The target was a lactamase from Chloroflexota.

Target sequence: MEITWLGHSCFMVKTKQVSLVTDPYDPSLGYPGLKSNANIVTISHSHPGHSYSSGIAGNPKIIHQAGEYEIGGVFIIGLSNFHDADKGNKRGKNLAYIIEMEDVKLCHLGDLGHLPLSKQVEELSIADVLFVPVGGVSTIDARMAAEVVRLLGPKVVIPMHYKTEVVHWLEPLSNFVREMGLREVIPQSKINLTNSNLPEETQVMVLGSSAQQTGQHEDSLHSPKAAQVGDSTESVWTT

Starting minibinder sequence: MTMILETADGRRIVIADLDADDAHFPADDDLEPTDADPDDVIARARAHPRFRDRLRGRPLRVLAAR

The two are predicted to dock like this:
């Protein structure tokens, strides 16, 4: 299968038979509109940055609920959890998805807001590949994400939901790379995985966004108003 | 063909083809009555290679079938 990152928490997963998109975002997030085509869309929760399935061409089957799905040979489990550490009282519900394609088990954690409970660890630890939010603010942060990786024991870890030039209010990827005990991970434009080429030990694989890296914000290093630390106590708490 | 079932503990089970006409799988009260035999739908779900072991010994009800 081929995996590409379209930005934020949105990935394209392709085989010869099927294409799947996770958490498609609304253009209001700041990226250009998605131009992707898919057979299946998974949605972790209803926020505009994760649920814009109408932007995906190809008349996809849309999965946005807990349950067990067998769709054209693709097996999917939606598992309920929370978008915060307070049982959803602040940010609501979230779905983690286990997706089996070509005998590889992918897990997309959505906007997980807490460490998984023992029962959740048991269910999620079957995954070979983990898409993990690392950006903090509205999800688990880099330290908690590293703990989730240790708890689940995946072979491949793909960080998501972190600071970019477009999504500039989240914590940077470098925090997660450091928590994983790494100096640097070179971004790849795509990842090609099979059940026979999975690494024996956990590897962090960083994808570069294929959707639009045209949002080069070189002047963002000189602090656009929204990126100023401490200019407003209210501006850093939401996403 | 699309089949939507529920376990006694409320877990949704969905079996569909990629080319089925439904874009969304109903979450709740939007399910229409089915004229398919519920026992036949349950038997098909229990015989499905992906679900055979997962559904063994679990009570099922049919929510929709087409």
């Amino acid at each position: 299968m081929e995996i590409t990152w379209l930005g934020h928490s949105c990935f394209m997963v392709k085989t010869k038979q099927v294409s799947l998109v996770t958490d498609p975002y609304d253009p209001s997030l700041g990226y250009p509109g998605l131009k992707s085509n898919a057979n299946i869309v998974t949605i972790s929760h209803s926020h505009p940055g994760h649920s814009y399935s109408s932007g995906i061409a190809g008349n996809p089957k849309i999965i946005h609920q807990a349950g067990e799905y067998e769709i054209g040979g693709v097996f999917i489990i939606g598992l309920s959890n929370f978008h915060d550490a307070d049982k959803g009282n602040k940010r609501g519900k979230n779905l983690a998805y286990i997706i089996e394609m070509e005998d590889v088990k992918l897990c997309h954690l959505g906007d997980l807001g807490h460490l998984p409970l023992s029962k959740q660890v048991e269910e999620l630890s079957i995954a070979d590949v983990l898409f993990v939010p690392v950006g903090g603010v509205s999800t688990i942060d880099a330290r908690m994400a590293a703990e989730v990786v240790r708890l689940l024991g995946p072979k491949v870890v793909i960080p998501m939901h972190y600071k970019t030039e477009v999504v500039h209010w989240l914590e940077p990827l470098s925090n997660f790379v450091r928590e994983m005990g790494l100096r640097e991970v070179i971004p790849q434009s795509k990842i090609n995985l099979t059940n026979s080429n999975l690494p024996e030990e956990t590897q962090v694989m960083v994808l570069g966004s294929s959707a639009q890296q045209t949002g080069q914000h070189e002047d963002s290093l000189h602090s656009p108003k929204a990126a100023q630390v401490g200019d407003s106590t209210e501006s850093v708490w939401t996403t | 063909m699309t089949m939507i079932l529920e376990t006694a503990d409320g877990r949704r089970i969905v079996i569909a083809d990629l080319d089925a006409d439904d874009a969304h799988f109903p979450a709740d009260d939007d399910l229409e009555p089915t004229d398919a035999d519920p026992d036949d739908v349950i038997a098909r779900a229990r015989a499905h290679p992906r679900f055979r072991d997962r559904l063994r010994g679990r009570p099922l009800r049919v929510l929709a079938a087409r």

Every structure and outcome here was computed, with a prediction model's score, rather than an experiment, judging each variant.

## Variant 1

Two binder mutations, R to K at position 12 and A to M at position 16, together improved the modelled interface and were kept. Both lay in the binder's second strand and preserved its backbone hydrogen bonds to target E68, E70 and G72. M16 added packing against target K61 and I71, which may have helped, although neither mutation was tested alone.

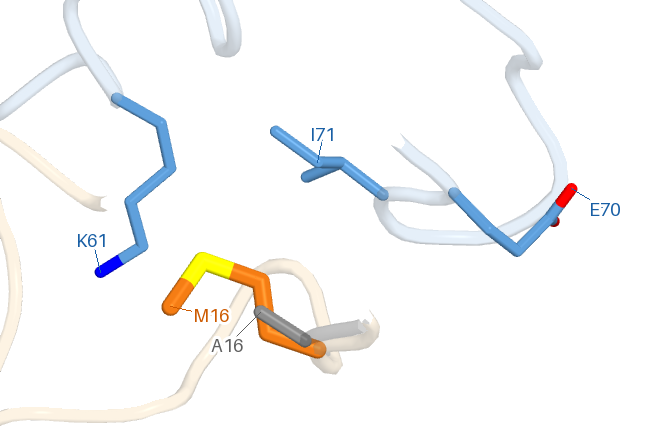
A to M at position 16, with the old side chain gray, the new one orange and target K61, E70 and I71 blue. The close-ups each come from a single predicted structure, whose polar contacts are dashed; the text follows the consensus of the predictions, so the two can differ.

## Variant 2

Changing K to Q at position 12, L to Q at 18, A to L at 23 and F to W at 51 was expected to reduce affinity relative to the incumbent. Binder L18 had filled a largely hydrophobic patch around target V18, I40 and I71, whereas polar Q18 found no stable partner. That loss plausibly outweighed the new contacts of binder L23 and W51 with target Y69.

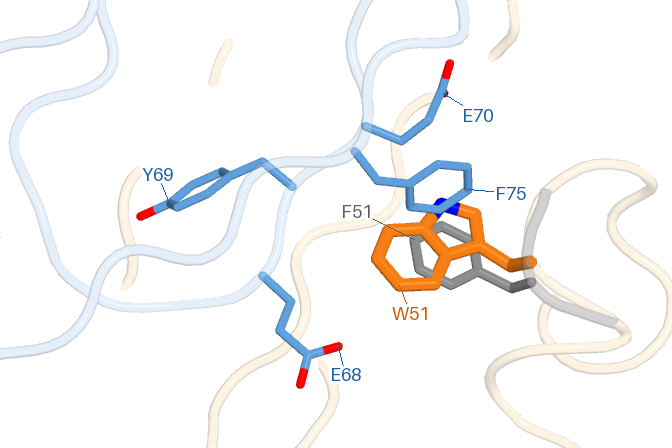
F to W at position 51 near target E68, Y69, E70 and F75, with the old binder overlaid on the new pose.

## Variant 3

With I to V at position 13, D to K at 28 and R to I at 50, the modelled interface deteriorated. Isoleucine packed against the target but could not replace the salt bridges from binder R50 to target E70 and E100. Binder position 28 also lost its hydrogen bonds to target H64 and Q65.

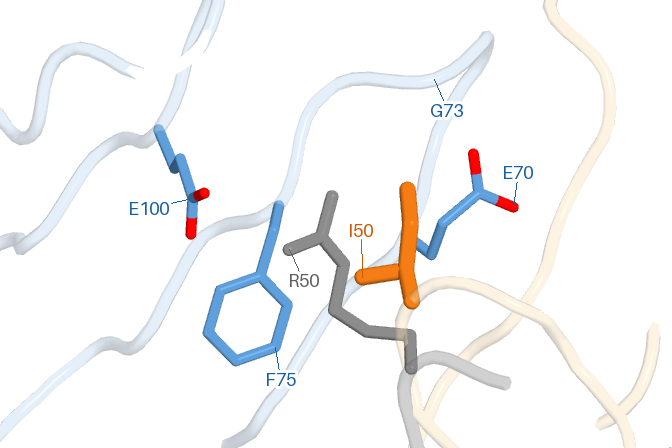
R to I at position 50, beside target E70, G73, F75 and E100.

## Variant 4

This variant combined R to T at position 11, M to A at 16, A to R at 23 and F to I at 51. Superior by the score, it became the incumbent. Binder R23 lay against target N59 and formed a backbone hydrogen bond with target I62, despite the like charge of nearby target K61. The methionine's packing disappeared, but binder D22 and F25 now engaged that lysine, suggesting a better-seated loop.

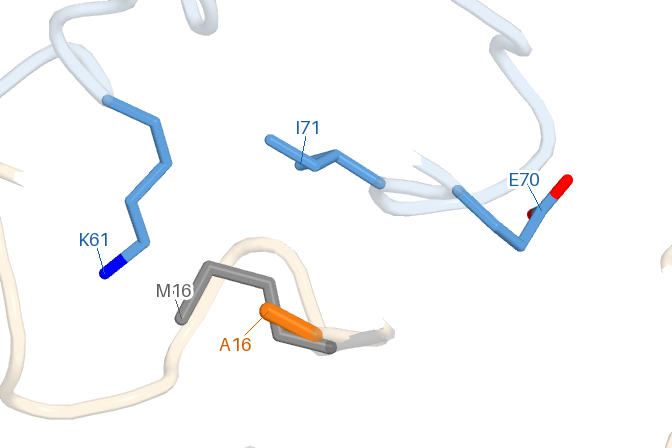
M to A at position 16, beside target K61, E70 and I71.

## Variant 5

Mutating K to Q at position 12, V to R at 14 and A to G at 20 was expected to hurt greatly. Strand pairing survived, but binder position 20 lost its backbone hydrogen bond to target K61. Glycine may have loosened the loop, and arginine may have suited target Y69 less well than the compact, strand-favoring valine.

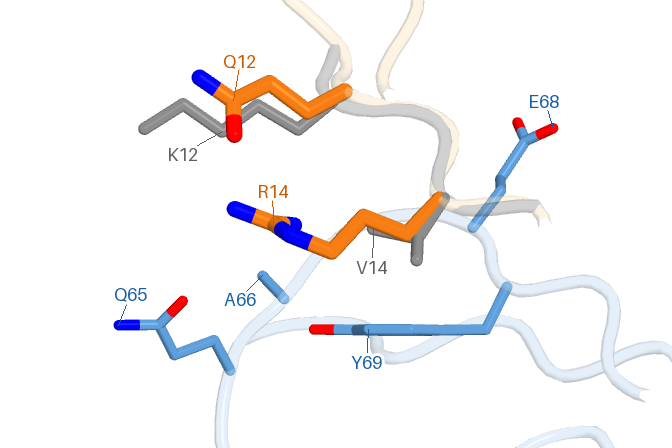
V to R at position 14 and K to Q at 12, near target Q65, A66, E68 and Y69.

## Variant 6

Next came I to N at position 13, I to K at 15, R to H at 23 and H to Y at 48. The modelled interface deteriorated sharply, and the binder could not be placed reliably, leaving its new contacts unknown. Removing two isoleucines may have destabilized the pairing strand.

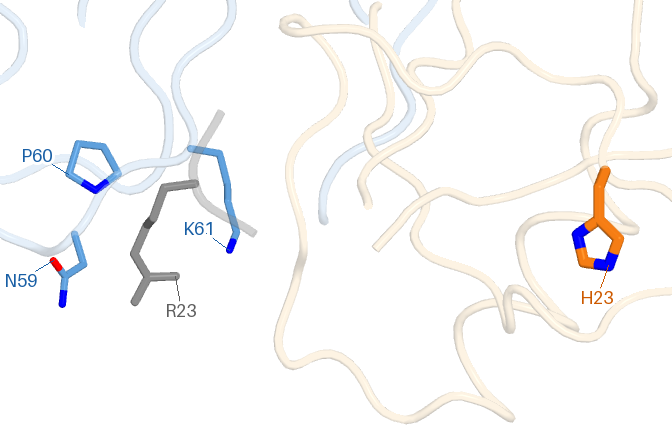
R to H at position 23, overlaid on the incumbent's pose near target N59, P60 and K61.

## Variant 7

The combination of A to Y at position 20, D to E at 22 and R to T at 50 was inferior by the score. Binder Y20 and E22 retained the backbone hydrogen bonds to target K61. T50 offered target E70 a hydrogen bond in place of a salt bridge, a plausible source of the decline.

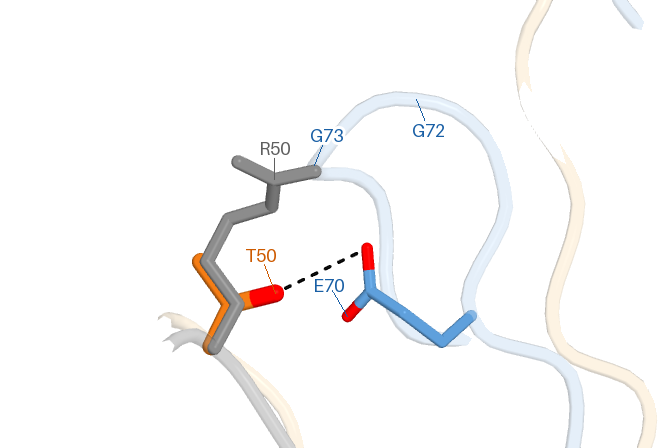
R to T at position 50, beside target E70, G72 and G73.

## Variant 8

Changing K to R at position 12, A to L at 20 and R to M at 54 was expected to reduce affinity. Binder M54 still rested on target F75 but had no charge to pair with target E100. Binder L20 touched target N59, while the backbone bond to target K61 vanished. Either loss could have contributed.

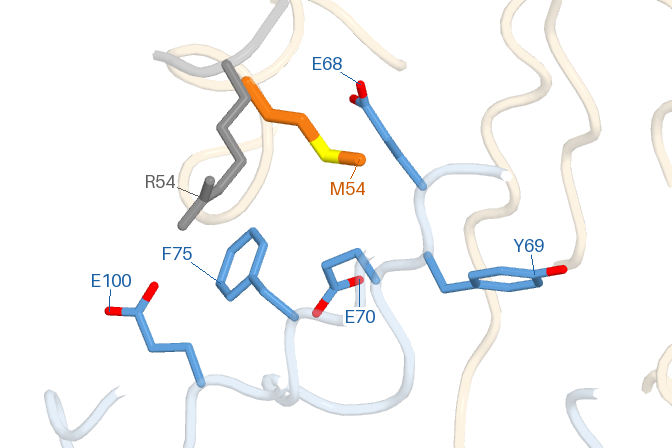
R to M at position 54, near target E68, F75 and E100.

## Variant 9

Together, T to V at position 2, E to K at 6 and H to Q at 24 were expected to enhance affinity, and all were carried forward. Binder Q24 kept the packing on target I62 and added a hydrogen bond to target H64, while binder K12 gained one to target Q65. These bonds may explain the gain. Positions 2 and 6, in the binder's first strand, made no lasting target contact but could have acted indirectly.

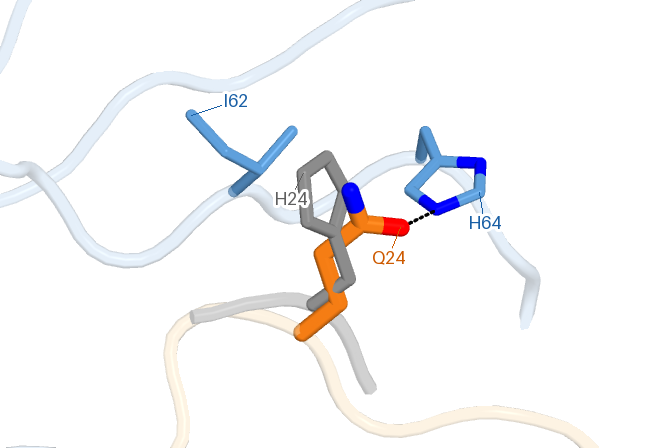
H to Q at position 24, beside target I62 and H64.

## Variant 10

With D to Y at position 17, R to N at 50 and R to H at 54, the design was far inferior to the incumbent by the score. No dependable binding arrangement emerged. The binder's two arginines had paired with target E70 and E100, so removing both probably cost it an electrostatic anchor.

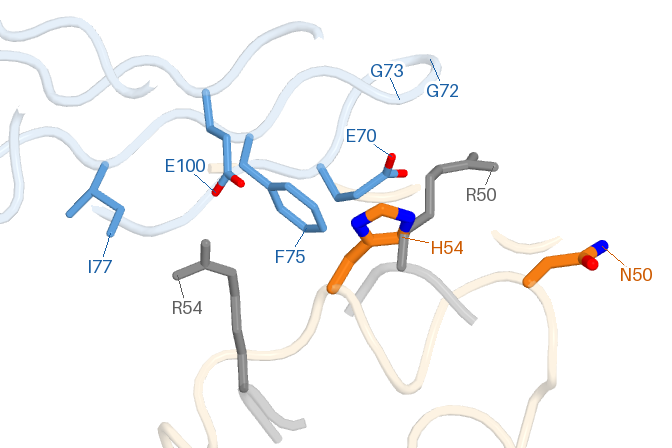
R to N at position 50 and R to H at 54, overlaid on the incumbent's pose near target E70, F75 and E100.

## Variant 11

Mutations of K to L at position 12, I to L at 13, L to P at 18 and R to Q at 23 were expected to hurt. Binder P18 reached only target G72, abandoning the hydrophobic patch that leucine had covered. Hydrogen bonds to target H64 and Q65 also disappeared, so proline may not have been solely responsible.

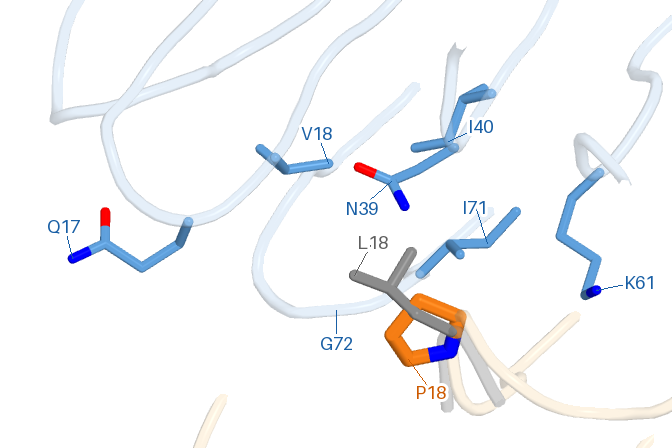
L to P at position 18, near target V18, N39, I40, I71 and G72.

## Variant 12

After Q to Y at position 24, A to Y at 27, R to Y at 50 and R to L at 54, the modelled interface deteriorated severely. The binder's placement was too uncertain to read contacts from. As in variant 10, losing both arginines opposite target E70 and E100 was a likely factor.

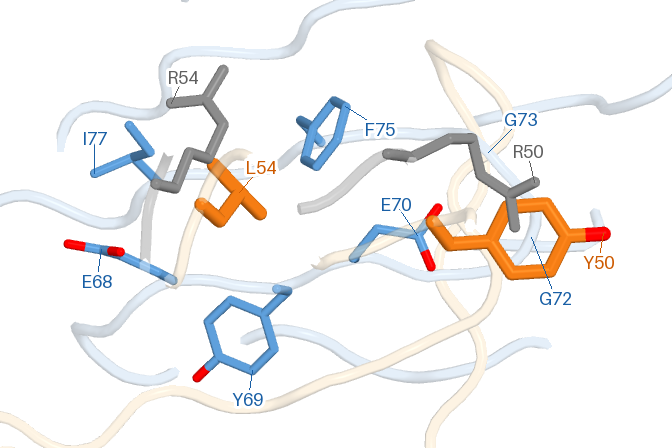
R to Y at position 50 and R to L at 54, overlaid on the incumbent's pose near target E68, E70 and F75.

## Variant 13

A variant carrying Q to L at position 24, A to S at 27 and R to K at 54 was inferior by the score. Leucine could not reproduce the hydrogen bond to target H64, and neighboring binder R23 lost its backbone bond to target I62. Binder K54, although still positive, no longer bridged to target E100.

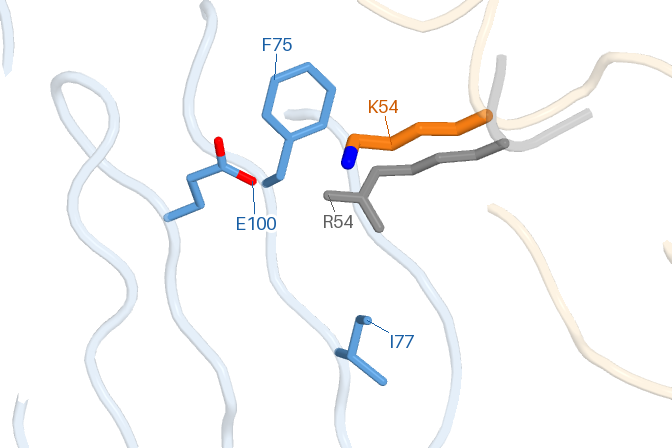
R to K at position 54, beside target F75, I77 and E100.

## Variant 14

Changing R to N at position 23, R to L at 50 and R to F at 54 was expected to reduce affinity substantially. Binder N23 preserved the backbone bond to target I62, but L50 made no consistent contact. Binder F54 lay against target E68 and F75, packing that apparently could not make up for two lost salt bridges.

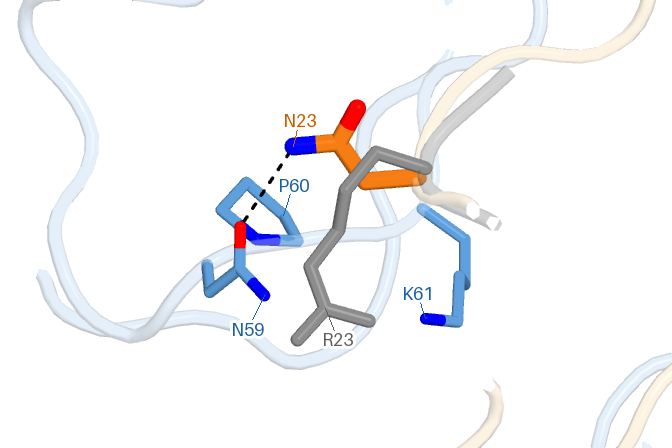
R to N at position 23, beside target N59, P60 and K61.

## Variant 15

Combining A to Q at position 20, D to E at 21, I to M at 51 and R to K at 54 left the score essentially unchanged, and the incumbent stayed. Binder Q20 and M51 reproduced their predecessors' contacts. The bridge to target E100 was again absent, suggesting that it was dispensable here and that variant 13 had suffered more from its disturbed loop.

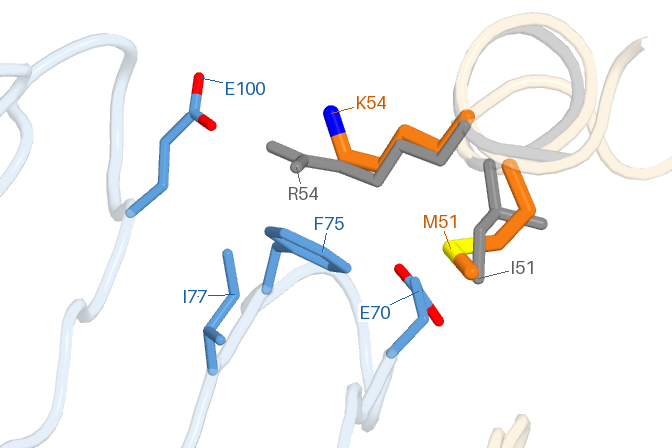
I to M at position 51 and R to K at 54, near target E70, F75, I77 and E100.

## Variant 16

With K to V at position 12, I to M at 13 and R to I at 50, the modelled interface deteriorated. Binder M13 gained packing on target E68, but the other mutations removed a hydrogen bond to target Q65 and the salt bridge to target E70. Nonpolar contact seemed a poor substitute for these interactions.

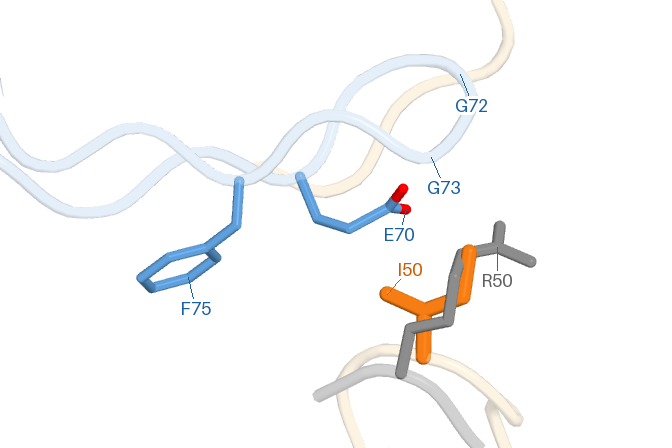
R to I at position 50, near target E70, G72, G73 and F75.

## Variant 17

The pair D to Y at position 22 and F to R at 25 was expected to hurt. Binder F25 had nestled against target K61, I63, Y69 and I71, whereas arginine made only a backbone hydrogen bond to target Q65. This largely nonpolar surface probably suited the ring better, though binder Y22 also lost a backbone bond to target K61.

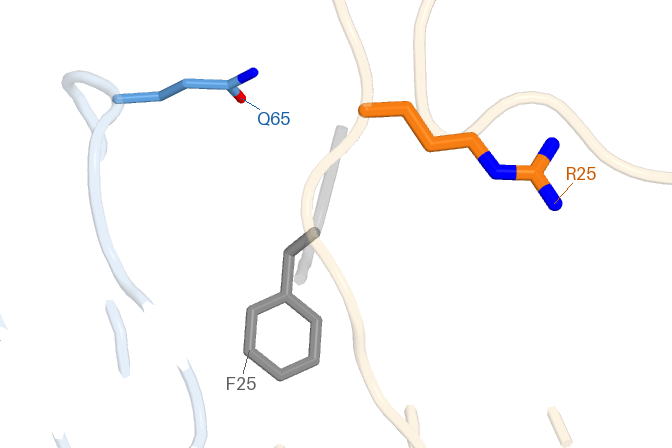
F to R at position 25 near target Q65, with the old binder overlaid on the new pose.

## The resulting design

Variant 9 was the best overall, far superior to the start by the score and with a confidently predicted interface. It carried T to V at position 2, E to K at 6, R to T at 11, R to K at 12, A to R at 23, H to Q at 24 and F to I at 51. Position 16 had returned to alanine.

Final sequence: MVMILKTADGTKIVIADLDADDRQFPADDDLEPTDADPDDVIARARAHPRIRDRLRGRPLRVLAAR

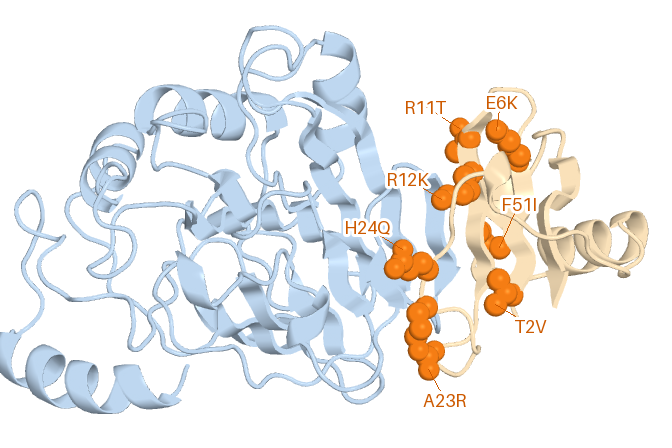
The final complex, with the target pale blue, the binder pale orange and side chains that differ from the start as orange spheres.

The predictions favored a binder strand pairing its backbone with target E68, E70 and G72 through K12, V14 and A16. In the following loop, they favored hydrophobic L18 and aromatic F25 on the nonpolar surface around target I71, and a hydrogen-bonding Q24 beside target H64. Binder positions 20, 22 and 23 supplied backbone bonds to target K61 and I62. Further along, the preferred binder residues were arginine at 50 for target E70, a nonpolar side chain at 51 for target F75, and a long, positive one at 54.

Because mutations always came in groups, these preferences remained inferences. The predictions argued against glutamine or proline at binder position 18, arginine at 25, and loop changes that broke the backbone bonds. The most consistent warning concerned binder R50: every variant replacing it fared worse, and far worse when R54 went with it.